Designing a minibinder against a CopY family transcriptional repressor

The target is a bacterial transcriptional repressor of the CopY family.

Target sequence: MAKKKAELPELSRAEYDILRVLWKGGEQTVREAHDQLQQTYGWAYTTTKTMMDRMVAKGLLRRDTFHGVFVYTPLISRPAGLARFIQFFADRVLETDPSAVVAMFAKSQAISQDEIHELEQLLHQQRQEVK

Starting binder sequence: SMSLKDGFYMMVDLLRPVDSPDVRARLAELGEAYAAYEAALAAGELSDEETDEAFIRSLRRLYRRYLRRVRRRARQ

All structures and outcomes here are computational predictions, and none has been tested in the lab.

Trial 1 puts phenylalanine in place of Leu59, which sits on the binder's third helix against the target's Val93. The mutation is predicted to be deleterious, so the starting sequence remains the working design. The mutant cannot be placed on the target with confidence, which leaves no new contacts to inspect. A rigid aromatic ring may simply fit poorly in a space that suits leucine.

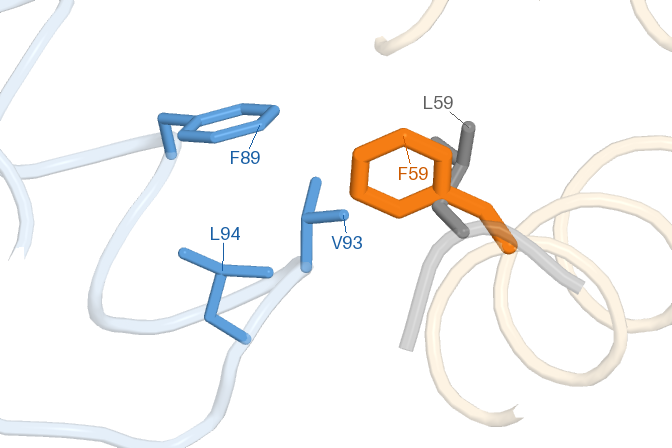
Phenylalanine in place of Leu59, with the old side chain gray, the new one orange, and target residues Phe89, Val93 and Leu94 blue. Only one of the repeated predictions is pictured each time, with dashes for its possible hydrogen bonds; the discussion ignores those that don't recur across predictions.

Trial 2 tries glutamine in place of Tyr9 on the binder's first helix. The tyrosine lies against the target's Arg13, Tyr16 and Asp17 and hydrogen bonds to that aspartate. Predicted affinity is far lower, and the mutation is dropped. No reliable binding arrangement emerges. Glutamine can also form hydrogen bonds, so what it probably lacks is the ring's reach and broad surface.

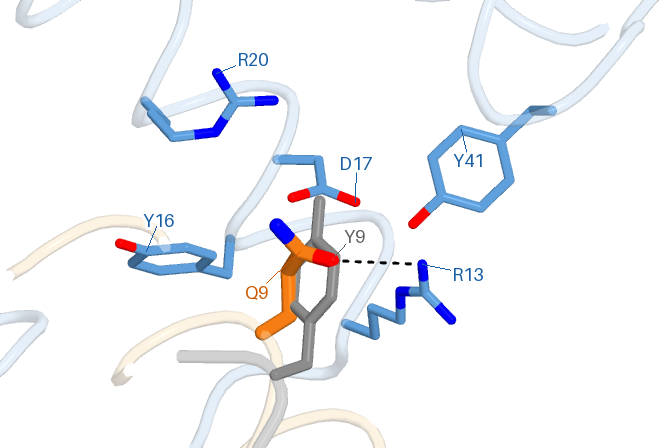
Glutamine in place of Tyr9, with target residues Arg13, Tyr16, Asp17, Arg20 and Tyr41.

Trial 3 introduces proline in place of Arg60 on the third helix. This arginine touches the target's Val93 and Glu95, making a hydrogen bond to the backbone of the first and a salt bridge with the second. The change is predicted to weaken binding greatly, and arginine stays. The modelled complex is too uncertain to read, but proline can make neither polar interaction and is likely to distort the helix as well.

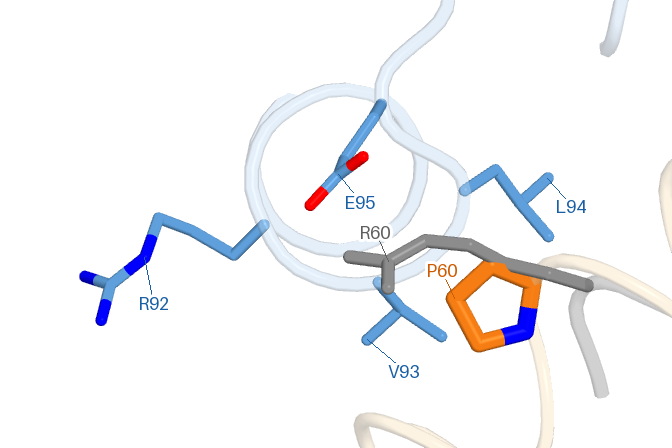
Proline in place of Arg60, with target residues Arg92, Val93, Leu94 and Glu95.

Trial 4 puts isoleucine in place of Met10, a first-helix residue in contact with the target's Tyr16 and Phe85. The modelled interface improves greatly, and Ile10 enters the working design. Isoleucine touches the same two rings, while elsewhere the binder's Tyr63 gains a contact with the target's Thr96. The contacts alone do not explain so large a gain. One possibility is that a compact, branched side chain fills this site with less freedom to move than methionine has.

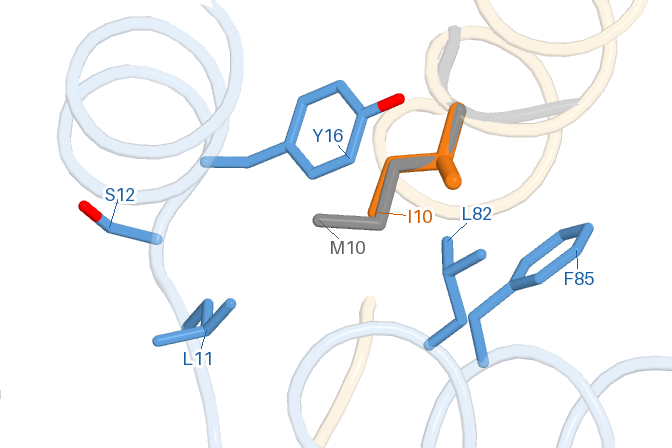
Isoleucine in place of Met10, with target residues Leu11, Ser12, Tyr16, Leu82 and Phe85.

Trial 5 tests glutamine in place of Tyr9 with Ile10 now beside it. Before the change, the tyrosine still meets the target's Arg13, Tyr16 and Asp17. The mutation is predicted to be strongly deleterious and is discarded. Once more the binder finds no dependable position, which suggests that a better neighbour cannot make up for the missing ring.

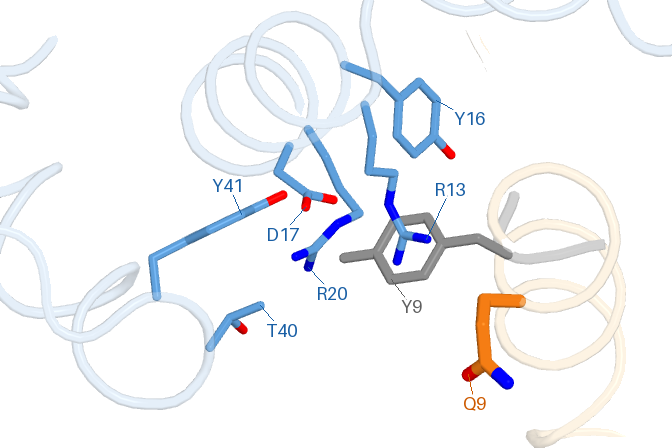
Glutamine in place of Tyr9, with target residues Arg13, Tyr16, Asp17, Arg20, Thr40 and Tyr41.

Trial 6 combines asparagine in place of Leu14 with isoleucine in place of Val18. The leucine, on the first helix, touches the target's Leu82 and Phe105, and the valine, in the following loop, touches its Gln109 and Ala110. The pair is far inferior by the score, and neither is kept. Asn14 retains both neighbours and adds hydrogen bonds to the target's Tyr16 and Arg78, while Ile18 meets its Ser108 and Ala110. The binder's third helix loses some packing against the target's Val93 and Thr96. Burying a polar amide among hydrophobic residues plausibly costs more than the new hydrogen bonds repay, though the two mutations are not separated here.

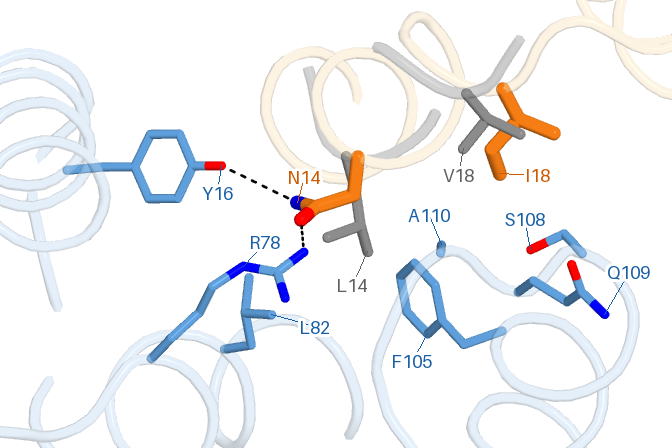
Asparagine in place of Leu14 and isoleucine in place of Val18, with target residues including Tyr16, Arg78, Leu82, Phe105 and Ala110.

Trial 7 tries tyrosine in place of Met11, which points from the first helix toward the target's Phe85, Phe89 and Phe105. Predicted affinity is higher, and Tyr11 is carried forward. The tyrosine keeps all three contacts and also reaches the target's Met104. Elsewhere, the binder's Arg26 gains a hydrogen bond to the target's Ser108, and the binder's Arg60 now touches the target's Leu94. An aromatic ring probably complements this cluster of phenylalanines better than a slender methionine does.

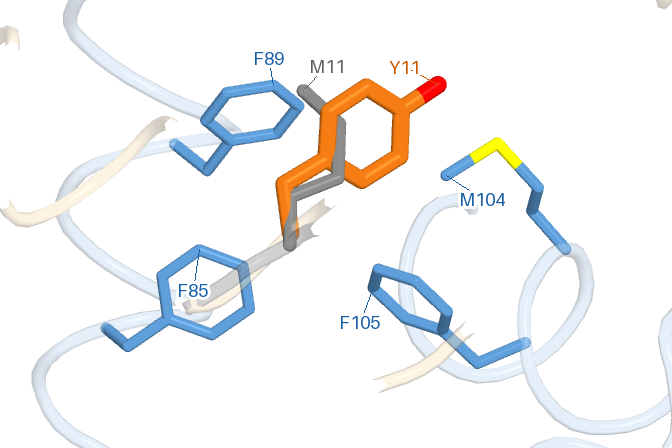
Tyrosine in place of Met11, with target residues Phe85, Phe89, Met104 and Phe105.

Trial 8 puts aspartate in place of Glu45, a binder loop residue with no consistent target contact. The mutation is predicted to be neutral, and the working design keeps glutamate. Aspartate has no steady partner either, although a backbone hydrogen bond appears between the binder's Lys5 and the target's Arg13. Shortening an acidic side chain away from the interface presumably changes little that matters.

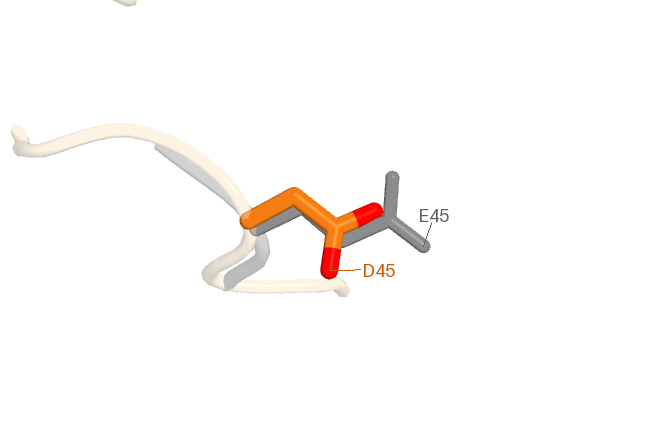
Aspartate in place of Glu45, with no target residue near enough to be drawn.

Trial 9 pairs methionine in place of Ser1 with arginine in place of Tyr66. The serine, at the binder's N terminus, only grazes the target's Glu10, while the third-helix tyrosine rests on its Met104. The modelled interface deteriorates, and both mutations are dropped. Met1 is as peripheral as the serine was, and Arg66 merely brushes the target's Ser108, although the binder's Ile56 gains a contact with the target's Arg92. Losing the ring over Met104 seems the likelier cause, but neither mutation is tested alone.

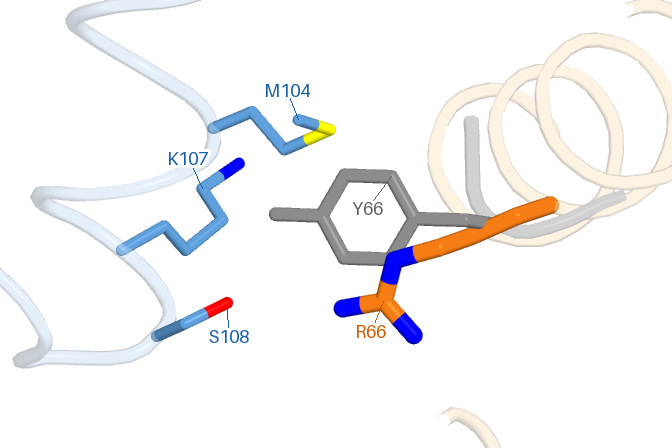
Arginine in place of Tyr66, with target residues Met104, Lys107 and Ser108.

Trial 10 brings alanine in place of Gly7 and tyrosine in place of Arg26. The first-helix glycine scarcely reaches the target's Phe85, Phe88 and Phe89, and the second-helix arginine hydrogen bonds to its Ser108. Together the mutations are predicted to strengthen binding, and both join the working design. Ala7 nestles against all three rings, and Tyr26 trades the hydrogen bond for contact with the target's Met104. The binder's Asp6 and Phe8 gain contacts, while its Tyr11, Val18 and Val70 lose some. Alanine may fill a small gap and steady the helix, and tyrosine may add useful hydrophobic cover, but the credit cannot be divided between them.

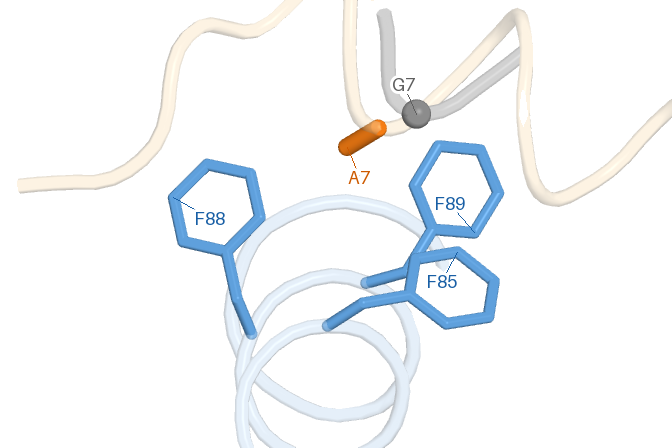
Alanine in place of Gly7, with target residues Phe85, Phe88 and Phe89.

Trial 11 tests tyrosine in place of Asp6 on the first helix. The aspartate touches the target's Ser12 and Arg13 and hydrogen bonds to the backbone of Arg13. Predicted affinity is lower, so aspartate stays. Tyrosine still touches Arg13 but loses both the hydrogen bond and the contact with Ser12. This spot lies near the start of a target helix, where exposed backbone amides probably favor a small acidic partner.

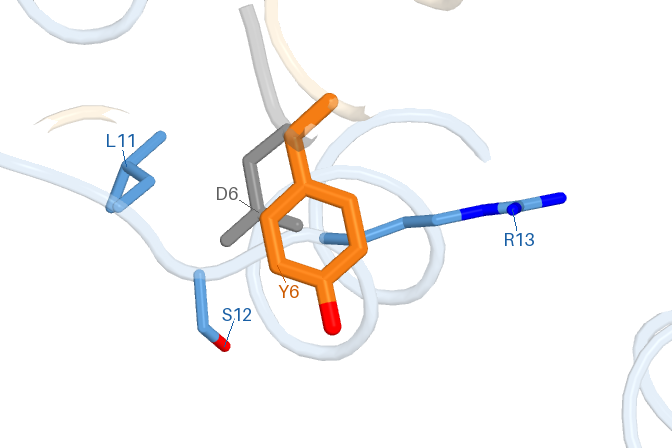
Tyrosine in place of Asp6, with target residues Leu11, Ser12 and Arg13.

Trial 12 puts leucine in place of Val18, the loop residue that now lies against the target's Lys107 and Ser108. Predicted affinity is essentially unchanged, and valine is retained. Leucine meets the same two residues. Elsewhere, the binder's Tyr11 replaces its Tyr26 against the target's Met104, and the binder's Asp6 loses its hydrogen bond to the target backbone. This edge of the interface appears to tolerate a larger aliphatic side chain without rewarding it.

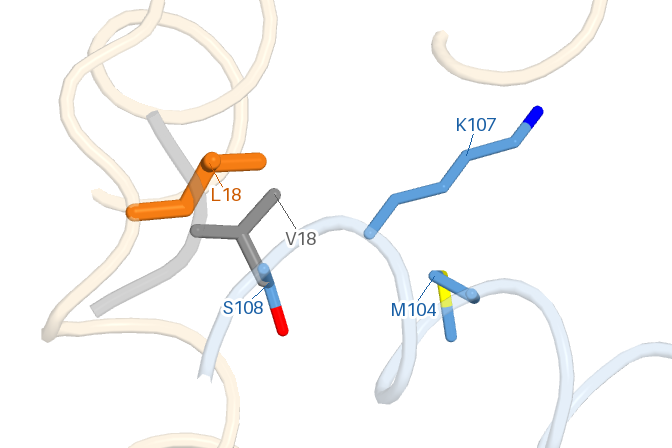
Leucine in place of Val18, with target residues Met104, Lys107 and Ser108.

Trial 13 combines leucine in place of Ile56 with proline in place of Leu59, two third-helix positions that touch the target's Val93. The combination is predicted to be deleterious and is set aside. Both new residues still reach Val93, but contacts shift at the other end of the binder: Met2, Phe8 and Tyr11 find new partners, while Asp6 loses its hydrogen bond and Ala7 leaves the target's Phe85 and Phe89. A proline may bend the helix and alter how the whole binder sits, although its effect is not isolated.

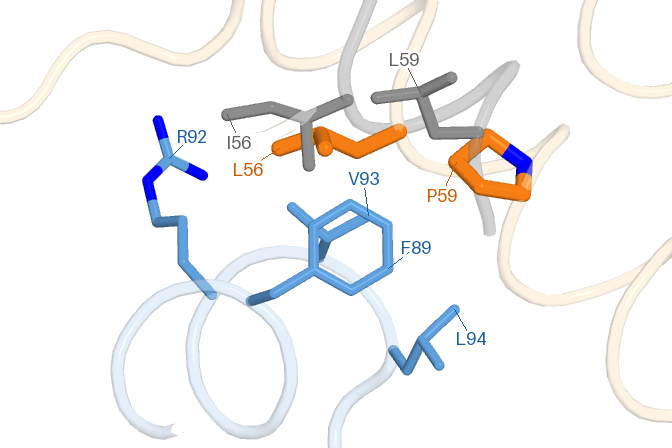
Proline in place of Leu59 and leucine in place of Ile56, with target residues Phe89, Arg92, Val93 and Leu94.

Trial 14 introduces isoleucine in place of Asp13 on the first helix. The aspartate lies against the target's Tyr16, hydrogen bonds to it, and forms a salt bridge with the target's Arg20. The mutation is predicted to weaken binding and is not adopted. Isoleucine only leans on Arg20, and the binder's Tyr9 also loses touch with Tyr16. The likely reason is that a hydrocarbon side chain offers nothing to replace the charge pairing and the hydrogen bond.

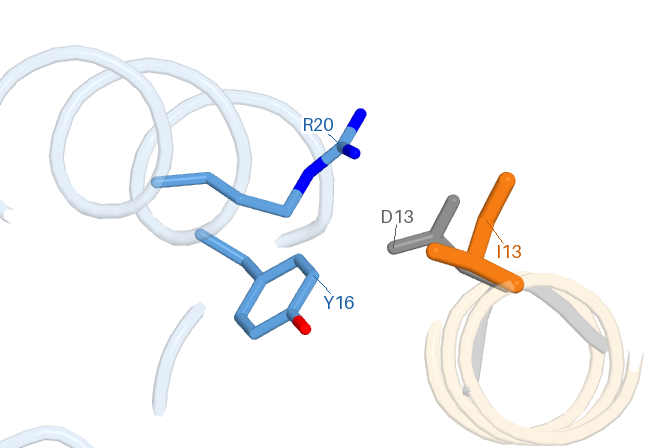
Isoleucine in place of Asp13, with target residues Tyr16 and Arg20.

Trial 15 tries lysine in place of Leu59 together with methionine in place of Arg60. The leucine touches the target's Val93. The arginine by now lies along the target's Val93, Leu94 and Glu95, with hydrogen bonds to the backbone of Arg92 and Val93 and a salt bridge to Glu95. The modelled interface deteriorates sharply, and the working design is unchanged. Lys59 still touches Val93, but Met60 keeps only a simple contact with Glu95, and the binder's Met2, Phe8 and Tyr26 lose contacts too. Removing the polar network and putting a charge at a hydrophobic position could both contribute.

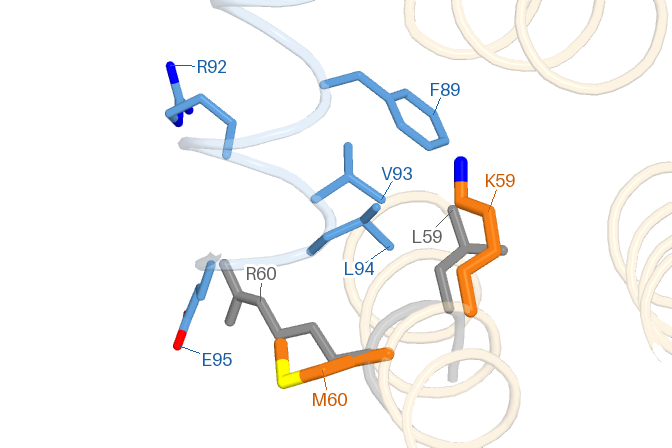
Methionine in place of Arg60 and lysine in place of Leu59, with target residues Phe89, Arg92, Val93, Leu94 and Glu95.

Trial 16 puts lysine in place of Tyr9, whose ring still spans the target's Arg13, Tyr16 and Asp17. The variant is inferior by the score, and tyrosine stays. Lysine could in principle pair with Asp17, yet it makes only a glancing contact with Arg13, and the binder's Met2 comes away from the target's Glu10 and Phe88. As with glutamine, a flexible polar chain seems a poor substitute for the ring, and nearby target arginines may repel the added charge.

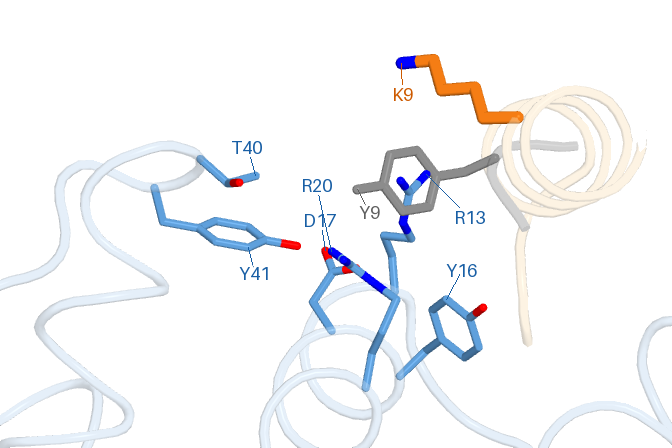
Lysine in place of Tyr9, with target residues Arg13, Tyr16, Asp17, Arg20, Thr40 and Tyr41.

Trial 17 pairs glutamate in place of Asp6 with serine in place of Asp13. The first aspartate engages the target's Ser12 and Arg13, and the second its Tyr16 and Arg20. Predicted affinity is lower, and neither mutation is kept. Glu6 preserves the hydrogen bond to the Arg13 backbone but loses Ser12, while Ser13 preserves the hydrogen bond to Tyr16 but loses the salt bridge. Isoleucine at position 13 also gave up that salt bridge, making it a reasonable suspect, though the longer side chain at position 6 may share the blame.

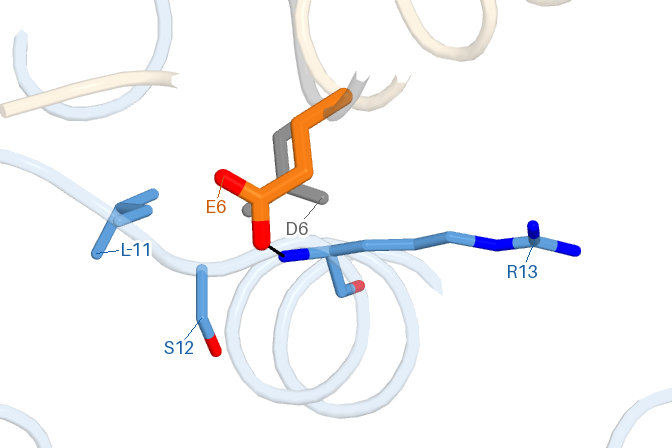
Glutamate in place of Asp6, with target residues Leu11, Ser12 and Arg13.

The best design overall is the working design from trial 10, with alanine in place of Gly7, isoleucine in place of Met10, tyrosine in place of Met11 and tyrosine in place of Arg26. It is far superior to the start by the score, and its interface is predicted with confidence.

Final binder sequence: SMSLKDAFYIYVDLLRPVDSPDVRAYLAELGEAYAAYEAALAAGELSDEETDEAFIRSLRRLYRRYLRRVRRRARQ

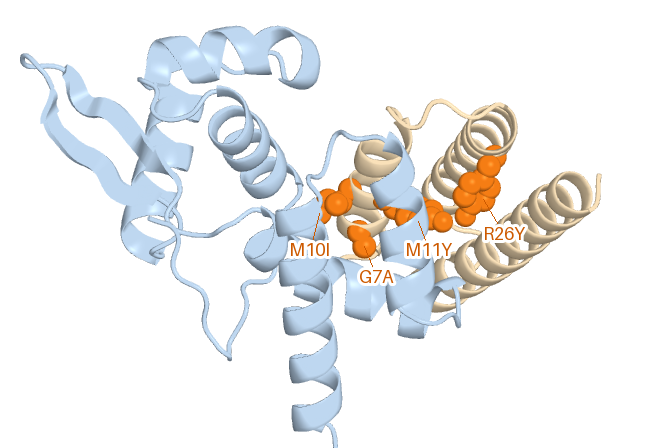
The whole final complex, with the target pale blue, the binder pale orange, and the side chains that differ from the start as orange spheres.

Against this target, the predictions favor a first helix whose hydrophobic face closely fits the target's Phe85, Phe88, Phe89 and Phe105. On the binder, that means branched Ile10, aromatic Tyr11 and nonpolar Leu14, supported by Met2, Phe8 and Leu15. Small Ala7 and aromatic Tyr26 are favored as a pair, with the latter joining the binder's Tyr63 and Tyr66 around the target's Met104.

Beside that patch, the predictions favor specific polar partners: binder Asp6 at the backbone of target Arg13, binder Tyr9 across target Arg13, Tyr16 and Asp17, and binder Asp13 at target Tyr16 and Arg20. On the third helix, they favor Leu59 against the target's Val93 and Arg60 bonded to the target's backbone and Glu95.

The changes to avoid, on this computed evidence, are replacing the ring of Tyr9 with a flexible polar chain, removing the acids at positions 6 and 13, and putting phenylalanine at 59 or proline in the third helix. Polar or charged residues at 14, 59 and 66 also look unfavorable, although each was tried only alongside another mutation. Conservative changes at loop positions 18 and 45, made alone, are predicted to matter little.